# Designing a nanobody against a Deinococcus excisionase family protein

The target was an excisionase family DNA binding protein from Deinococcus, possibly a single domain of it.

Target sequence: MPRRKQDSGRELVPLVYTVQEVLASLNLSRNSVLKLLKNGELSSQKFGRKWLVPREAVQTFLHRHAEGQDE

Starting nanobody, numbered sequentially along the chain: QVQLVESGGGVVQPGRSLRLSCAASGSISSIKLMGWYRQAPGKQRELVASILAPPFGTNYADSVKGRFTISRDNSKNTMYLQMNSLKPEDTAVYYCYALSLRLVGSSDFRPENYWGQGTQVTVSS

Backbone model:
């Protein structure tokens, strides 16, 4: 379950996401996301019994596929 | 397919502001990242700012943090770059960029990259 930052009251931005949240937001299949986790293209950490995907991992993944970007 | 059209470039004095716009059309629901790149003469093109599909946030180059703000108006399918406190080193051609992800089969995807034509920003005294 992603943890939300609740300070200030301005907006809540999750720091980590579940696999389901990632696939829904990126419009990818569950198998696609699991493949990215297994091959390391999408960094994740096990927290308790669940895989959690840091926001930075999604950001890094998307920028890696952006053409003309710094590697 | 995605089409990107930039506007808002120009010539301004240091310390002033400009707002760039990028209107997106076509298969825009597949876009997962939009951004602004810039290229000054004799330099490599560099990422200035990006805005990711919600809820994944925004990113900025260190050289523009605190001065530039990227935003998106979903009702107009338009991305903006508000550029405040402009400096001569911000002079460049600014390109709108979009990354889409297209599903391929049951377990793969293909990234597709789209660029605008570029708009010149010149900051000179």
């Amino acid at each position: 379950m992603p943890r939300r930052k609740q300070d200030s009251g301005r907006e809540l931005v999750p720091l980590v996401y579940t696999v389901q949240e990632v696939l829904a937001s990126l419009n990818l299949s569950r198998n696609s996301v699991l493949k990215l986790l297994k091959n390391g293209e999408l960094s994740s950490q096990k927290f308790g019994r669940k895989w959690l995907v840091p926001r930075e991992a999604v950001q890094t993944f998307l920028h890696r596929h952006a053409e003309g970007q710094d590697e | 397919q995605v089409q990107l059209v930039e506007s808002g470039g120009g010539v301004v004095q240091p310390g002033r502001s400009l707002r760039l716009s990028c209107a997106a059309s076509g298969s825009i629901s597949s876009i997962k990242l939009m951004g602004w790149y810039r290229q000054a003469p004799g330099k490599q093109r560099e990422l200035v700012a990006s805005i990711l599909a919600p809820p994944f946030g925004t990113n900025y180059a260190d050289s523009v943090k605190g001065r530039f703000t990227i935003s998106r108006d979903n009702s107009k399918n338009t991305m903006y770059l508000q550029m405040n406190s402009l400096k001569p080193e911000d002079t460049a051609v600014y390109y709108c960029y979009a990354l889409s992800l297209r599903l391929v089969g049951s377990s793969d995807f293909r990234p597709e990259n789209y660029w605008g034509q570029g708009t010149q920003v010149t900051v000179s005294s």

All structures and effects described here come from computational predictions of the binding interface, not from measurements.

## 1. Position 113

With N changed to H at position 113, in CDR3, predicted recognition of the target was better. The binder's N113 had only grazed target H65, A66 and E67. Histidine rested against A66 and E67 and hydrogen-bonded to the E67 backbone, suggesting that its larger polar ring reached this loop more effectively. This mutant became the parent sequence.

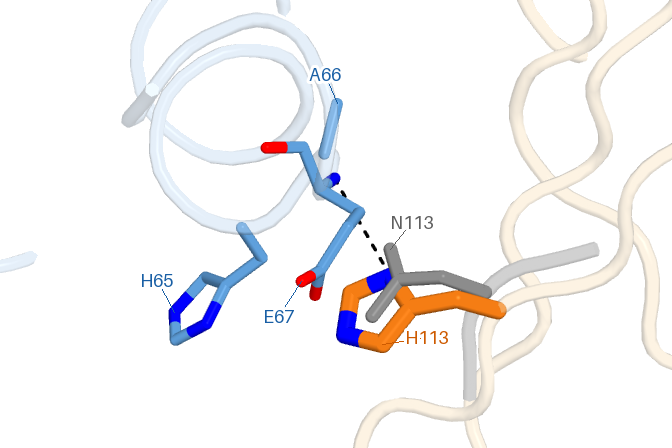
N to H at position 113 beside target H65, A66 and E67, with the old side chain gray, the new one orange and target residues blue. Only one of the repeated predictions is pictured each time, with dashes for its possible hydrogen bonds; the text counts only contacts that most of the models share.

## 2. Positions 101 and 103

The mutant combining L to F at position 101 and L to R at position 103 was predicted to bind better than the parent sequence. In CDR3, F101 kept leucine's contacts with target L28 and F61 and added L62 and H65. R103 exchanged packing on target L28 for hydrogen bonds to N27, including its backbone. Either mutation could have supplied the gain, and both were carried forward.

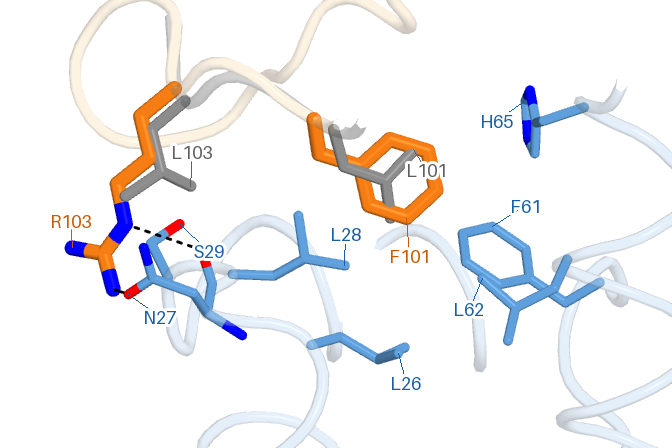
L to F at position 101 and L to R at position 103, with target N27, L28, F61, L62 and H65.

## 3. Position 32

The binder bearing K to A at position 32, in CDR1, was predicted to engage the target more tightly than the parent sequence did. Lysine had lain against target L26, whereas alanine hardly reached L26 or L62. Meanwhile, the backbone of binder P54 gained a hydrogen bond to target S25. Removing a long, charged side chain from beside two leucines may have let CDR2 settle. The mutation was kept.

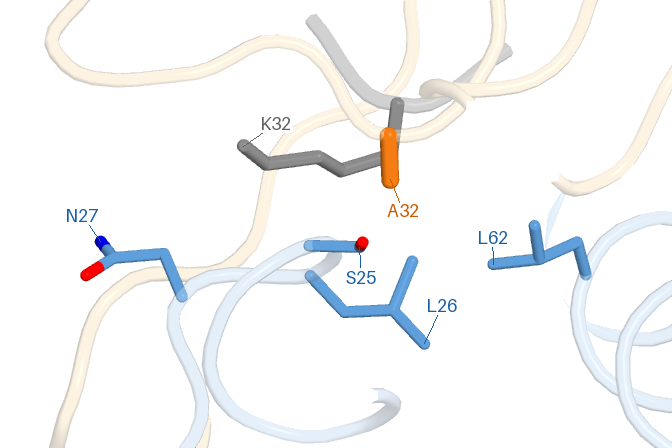
K to A at position 32, with target S25, L26, N27 and L62.

## 4. Position 107

For the binder carrying S to D at position 107, in CDR3, predicted association was on par with the parent sequence. Aspartate preserved serine's contact with target N31 and its backbone hydrogen bonds to target S32 and K35, and added a salt bridge to K35. The charge pair brought no clear benefit, perhaps because water competed for it. Serine stayed.

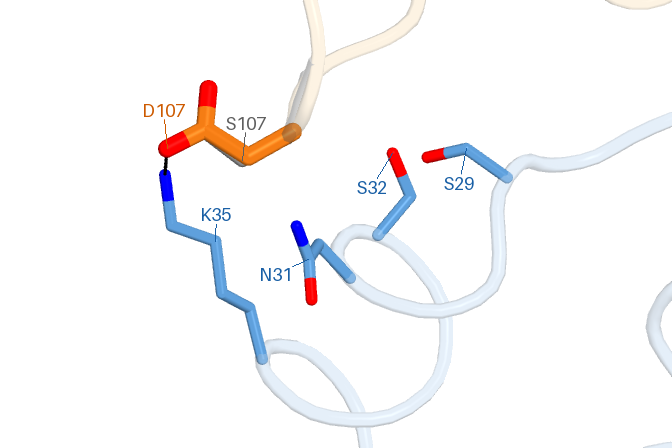
S to D at position 107, with target N31, S32 and K35.

## 5. Position 107

Substituting S to T at position 107 gave a mutant that roughly matched the parent sequence in predicted binding. Threonine still touched target N31 and bonded through its backbone to target S32, although the bond to K35 was lost. The extra methyl group found no new partner, and the mutation was not adopted.

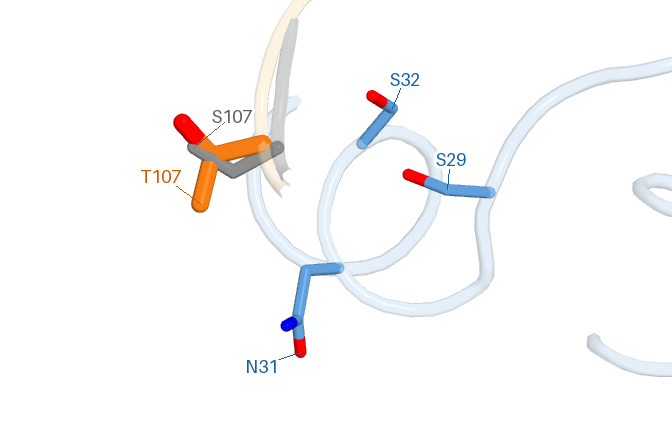
S to T at position 107, with the old binder laid onto the new pose near target S29, N31 and S32.

## 6. Position 107

Introducing S to F at position 107 left the predicted grip on the target essentially unchanged. Phenylalanine made the same contacts as threonine, with target N31 and S32. That even a large ring made little difference suggested an open site where the backbone mattered more than the side chain. The parent sequence was retained.

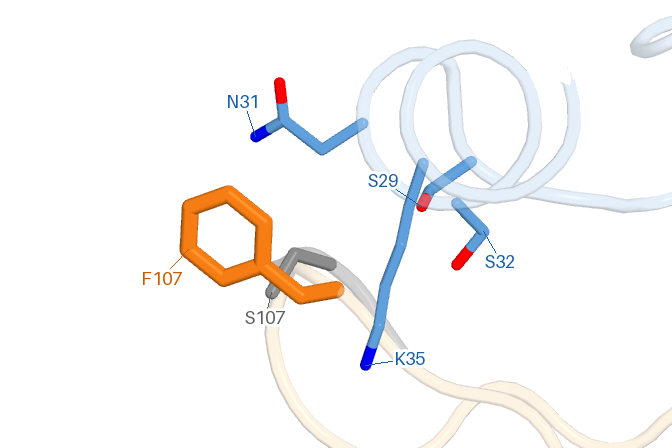
S to F at position 107, with target S29, N31, S32 and K35.

## 7. Positions 57 and 109

In the mutant with G to W at position 57 and F to A at position 109, predicted recognition was far poorer, and no reliable binding arrangement emerged. G57, in CDR2, had made no consistent contact, while F109, in CDR3, had nestled among target L28, L36, F61 and H65. Losing that hydrophobic anchor could explain the result, but so could crowding CDR2 with tryptophan. Both mutations were discarded.

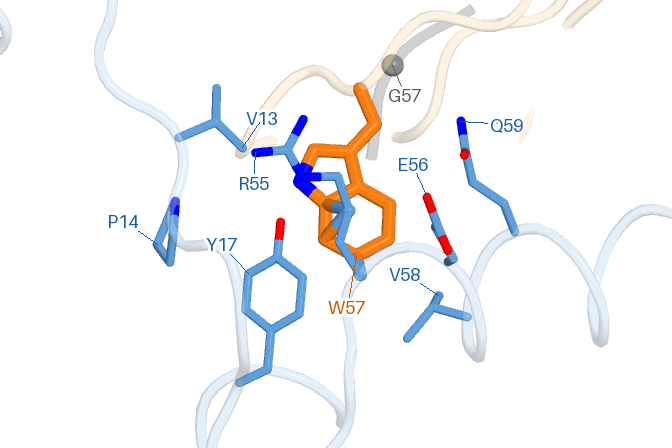
G to W at position 57, with target Y17, R55, V58 and Q59.

## 8. Position 111

Compared with the parent sequence, P to M at position 111 gave about equivalent predicted binding. Methionine took over proline's contact with target H65. Its CDR3 neighbour F109 lost target F61 and H65 but gained target S32, so the contacts appeared to be rearranged without net benefit. Proline stayed.

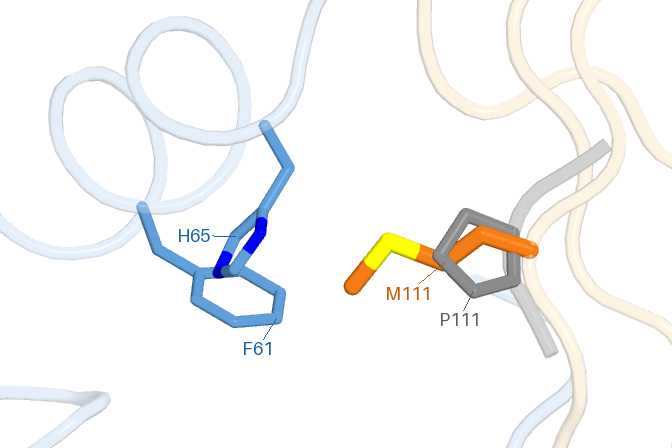
P to M at position 111, with target F61 and H65.

## 9. Position 101

The binder bearing F to H at position 101 was predicted to engage the target far less tightly than the parent sequence did. Histidine still touched target L28 and made hydrogen bonds to the L26 backbone and to N27, but gave up F61, L62 and H65. A polar ring was probably a poor fit for this largely hydrophobic patch, despite the new bonds. The mutation was rejected.

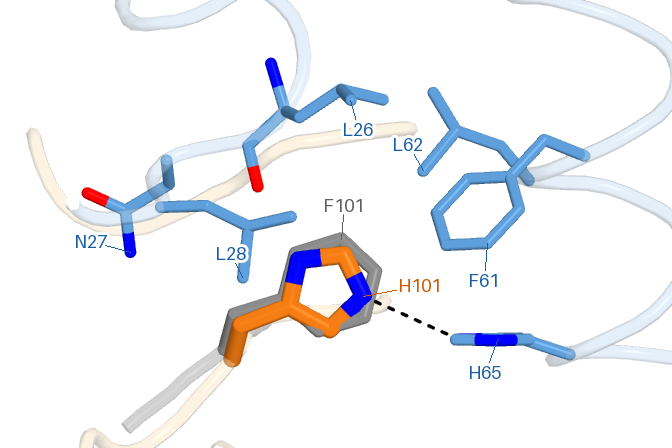
F to H at position 101, with target L26, N27, L28, F61, L62 and H65.

## 10. Positions 52, 100 and 101

For the binder carrying L to M at position 52, S to A at position 100 and F to L at position 101, predicted association was favored over the parent sequence. In CDR2, M52 kept leucine's contacts with target Q59 and L62 and also reached V58. Position 100 had no consistent contact before or after.

The restored L101 lay against target L28 and bonded through its backbone to N27. Like histidine, it lacked the contacts with target F61, L62 and H65, which hinted that nonpolar character mattered more here than reach. No single mutation could be credited, and all three entered the parent sequence.

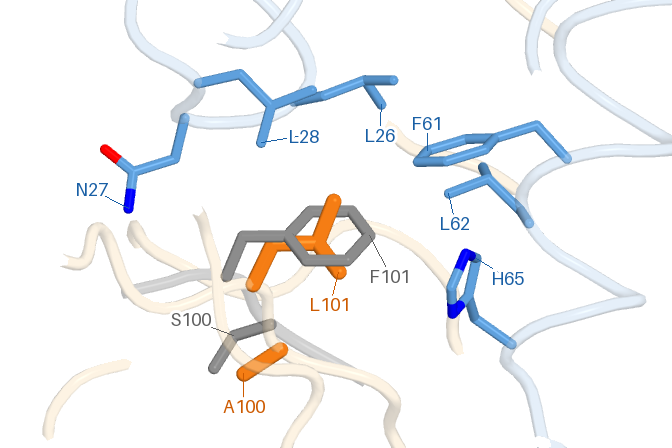
F to L at position 101 and S to A at position 100, with target N27, L28, F61, L62 and H65.

## 11. Position 58

Substituting T to H at position 58, in CDR2, produced a mutant predicted to perform about as well as the parent sequence. The backbone of binder T58 had hydrogen-bonded to target R55, whereas histidine made no lasting contact. That bond therefore seemed to contribute little. Threonine was retained.

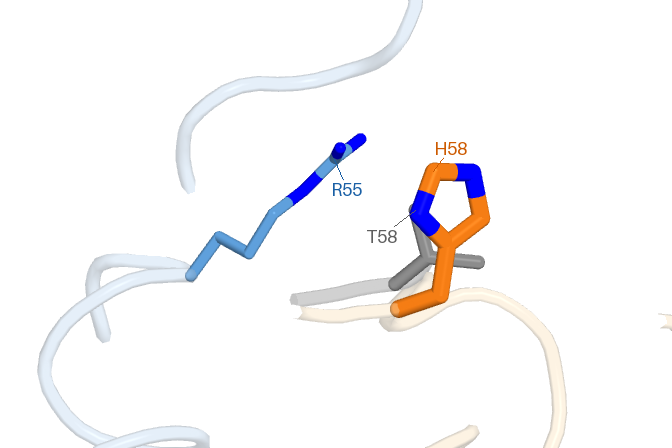
T to H at position 58, with target R55.

## 12. Position 103

Introducing R to W at position 103 loosened the predicted grip on the target. Arginine had hydrogen-bonded to the backbone of both target N27 and L28. Tryptophan kept only the N27 bond and leaned on L28 and S29, while binder L101 lost its own bond to N27. This target loop seemed better served by a flexible donor of several hydrogen bonds than by a bulky ring. Arginine stayed.

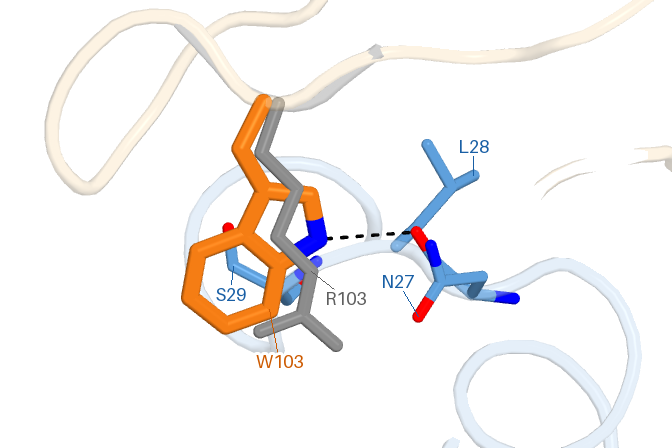
R to W at position 103, with target N27, L28 and S29.

## 13. Positions 57, 59 and 108

In the mutant with G to S at position 57, N to Q at position 59 and D to E at position 108, predicted recognition was far poorer. In CDR2, S57 made new contacts with target R55 and Q59, and the hydrogen bond from binder position 59 moved from target Q59 to H63. In CDR3, E108 preserved aspartate's backbone bond to target S32 and salt bridge to K35.

Nearby, binder P54 lost its bond to target S25, and binder F56 lost target Y17 and V22. A displaced CDR2 was a plausible cause, though the responsible mutation could not be identified. None was kept.

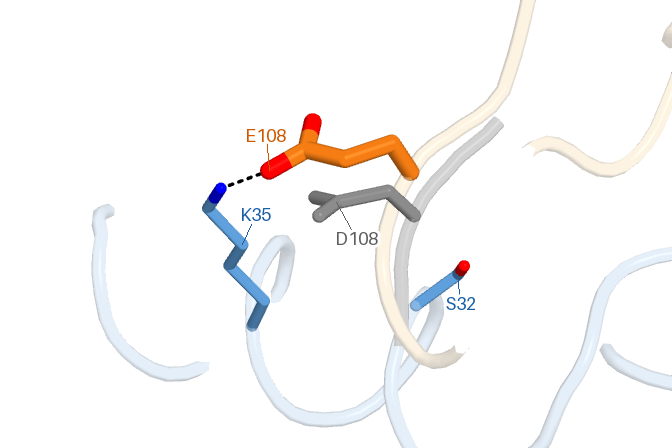
D to E at position 108, with target S32 and K35.

## 14. Positions 32 and 107

Compared with the parent sequence, A to E at position 32 together with S to N at position 107 gave far worse predicted binding. N107 touched target N31 but lost the backbone bond to target S32. Binder E32 added contacts with target L26 and N27 to alanine's contact with L62, placing a charge beside two leucines. Three CDR2 contacts disappeared: M52 with target V58, P54 with target S25, and F56 with target V22. Given the earlier tolerance at position 107, glutamate was the likelier cause. Both mutations were dropped.

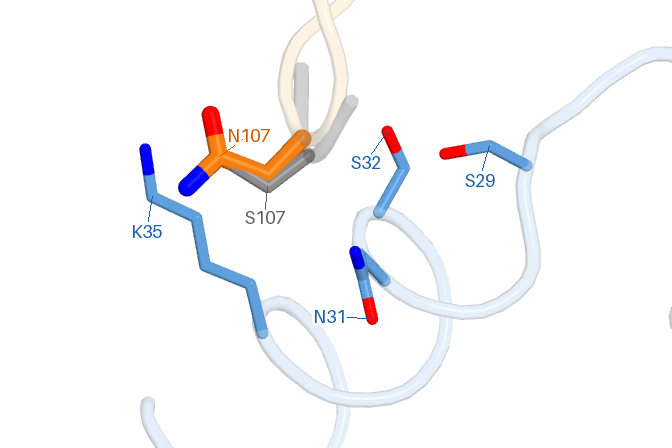
S to N at position 107, with target S29, N31, S32 and K35.

## 15. Position 32

The binder bearing A to L at position 32 was predicted to engage the target far less tightly than the parent sequence did. Leucine touched target L26 as well as L62, seemingly a good hydrophobic match, yet the same three CDR2 contacts were lost. Since lysine, glutamate and leucine all accompanied poorer predictions than alanine, size appeared to be the main constraint. Alanine stayed.

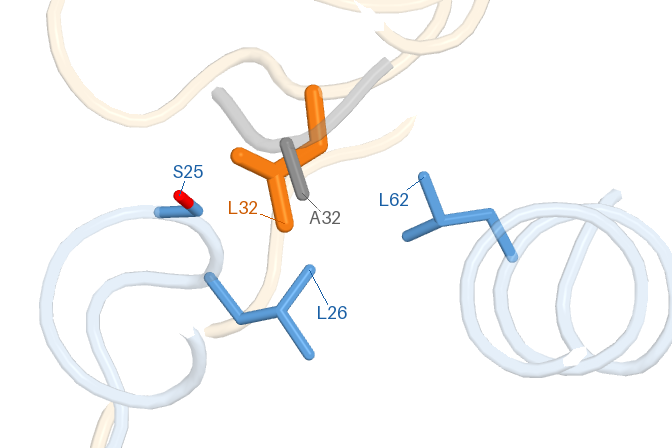
A to L at position 32, with target S25, L26 and L62.

## 16. Position 107

For the binder carrying S to D at position 107, now on the updated parent sequence, predicted association was again about level. Aspartate touched target N31 and K35, but formed no salt bridge and lacked serine's backbone bond to target S32. Even that bond thus appeared dispensable. The mutation was not carried forward.

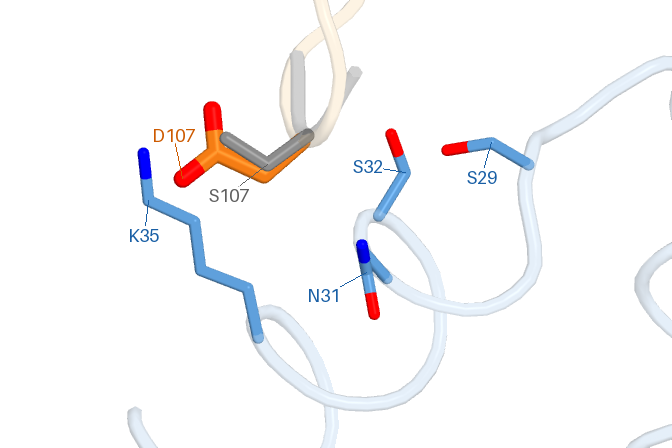
S to D at position 107, with target N31, S32 and K35.

## 17. Positions 103, 111 and 113

The combination of R to Y at position 103, P to S at position 111 and H to Y at position 113 fell far short of the parent sequence in predicted binding. The complex could not be modelled with confidence, so there were no new contacts to interpret. The replaced CDR3 residues had held target N27 and L28, H65, and A66 and E67, respectively. Disturbing these sites together may have been too costly, and the mutant was set aside.

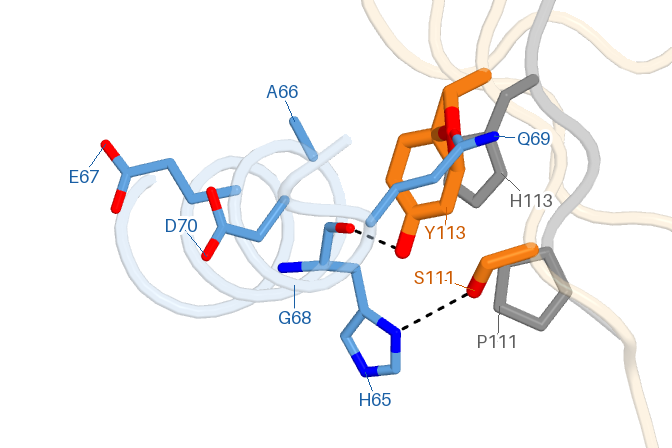
H to Y at position 113 and P to S at position 111, with target H65, A66, E67 and G68.

## 18. Position 55

Introducing P to L at position 55, in CDR2, weakened the predicted grip on the target. Leucine kept proline's contact with target Y17 and added a backbone hydrogen bond to it. However, binder M52, P54 and F56 again lost target V58, S25 and V22, respectively. Proline's rigidity probably helped shape the loop, and it was retained.

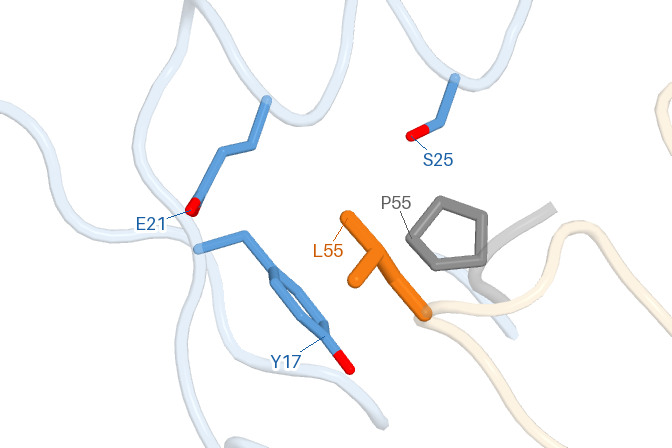
P to L at position 55, with target Y17, E21 and S25.

## The final design and what the target favors

The best design was mutant 10, with a confidently modelled interface and far better predicted binding than the start. It carried K to A at position 32, L to M at position 52, S to A at position 100, L to R at position 103 and N to H at position 113.

Final sequence: QVQLVESGGGVVQPGRSLRLSCAASGSISSIALMGWYRQAPGKQRELVASIMAPPFGTNYADSVKGRFTISRDNSKNTMYLQMNSLKPEDTAVYYCYALALRRVGSSDFRPEHYWGQGTQVTVSS

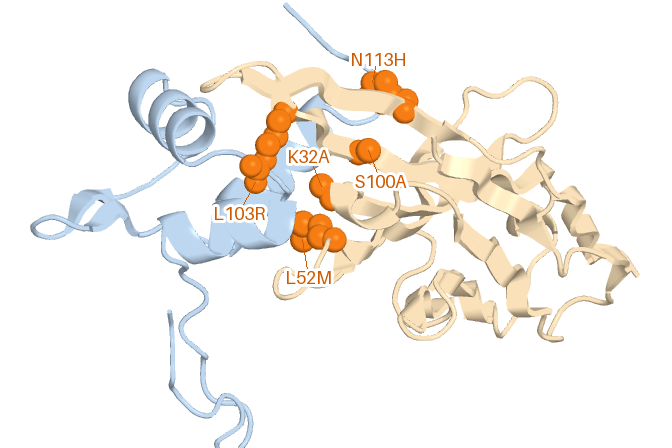
The final complex, with the target pale blue, the binder pale orange and side chains that differ from the start as orange spheres.

The predictions favored hydrophobic side chains on the target's nonpolar surfaces. Binder F56 covered target Y17, V22, L26 and V58, while M52 and L33 met target L62. Binder L101 and F109 shared target L28, with F109 also reaching L36 and F61. Of these positions, only 101 was mutated alone, and a polar ring there was strongly disfavored.

Around these surfaces, the predictions favored hydrogen-bond donors that reached the target backbone: R103 for target N27 and L28, and H113 for target E67. Binder D108 also paired with target K35. Positions 58, 107 and 111 tolerated the single mutations tried, but gained nothing from them.

Finally, the predictions favored a small residue at binder position 32 and proline at position 55. They argued against bulk at 32, tryptophan at 103, and added contacts that came at the cost of CDR2's fit against target V22, S25 and V58.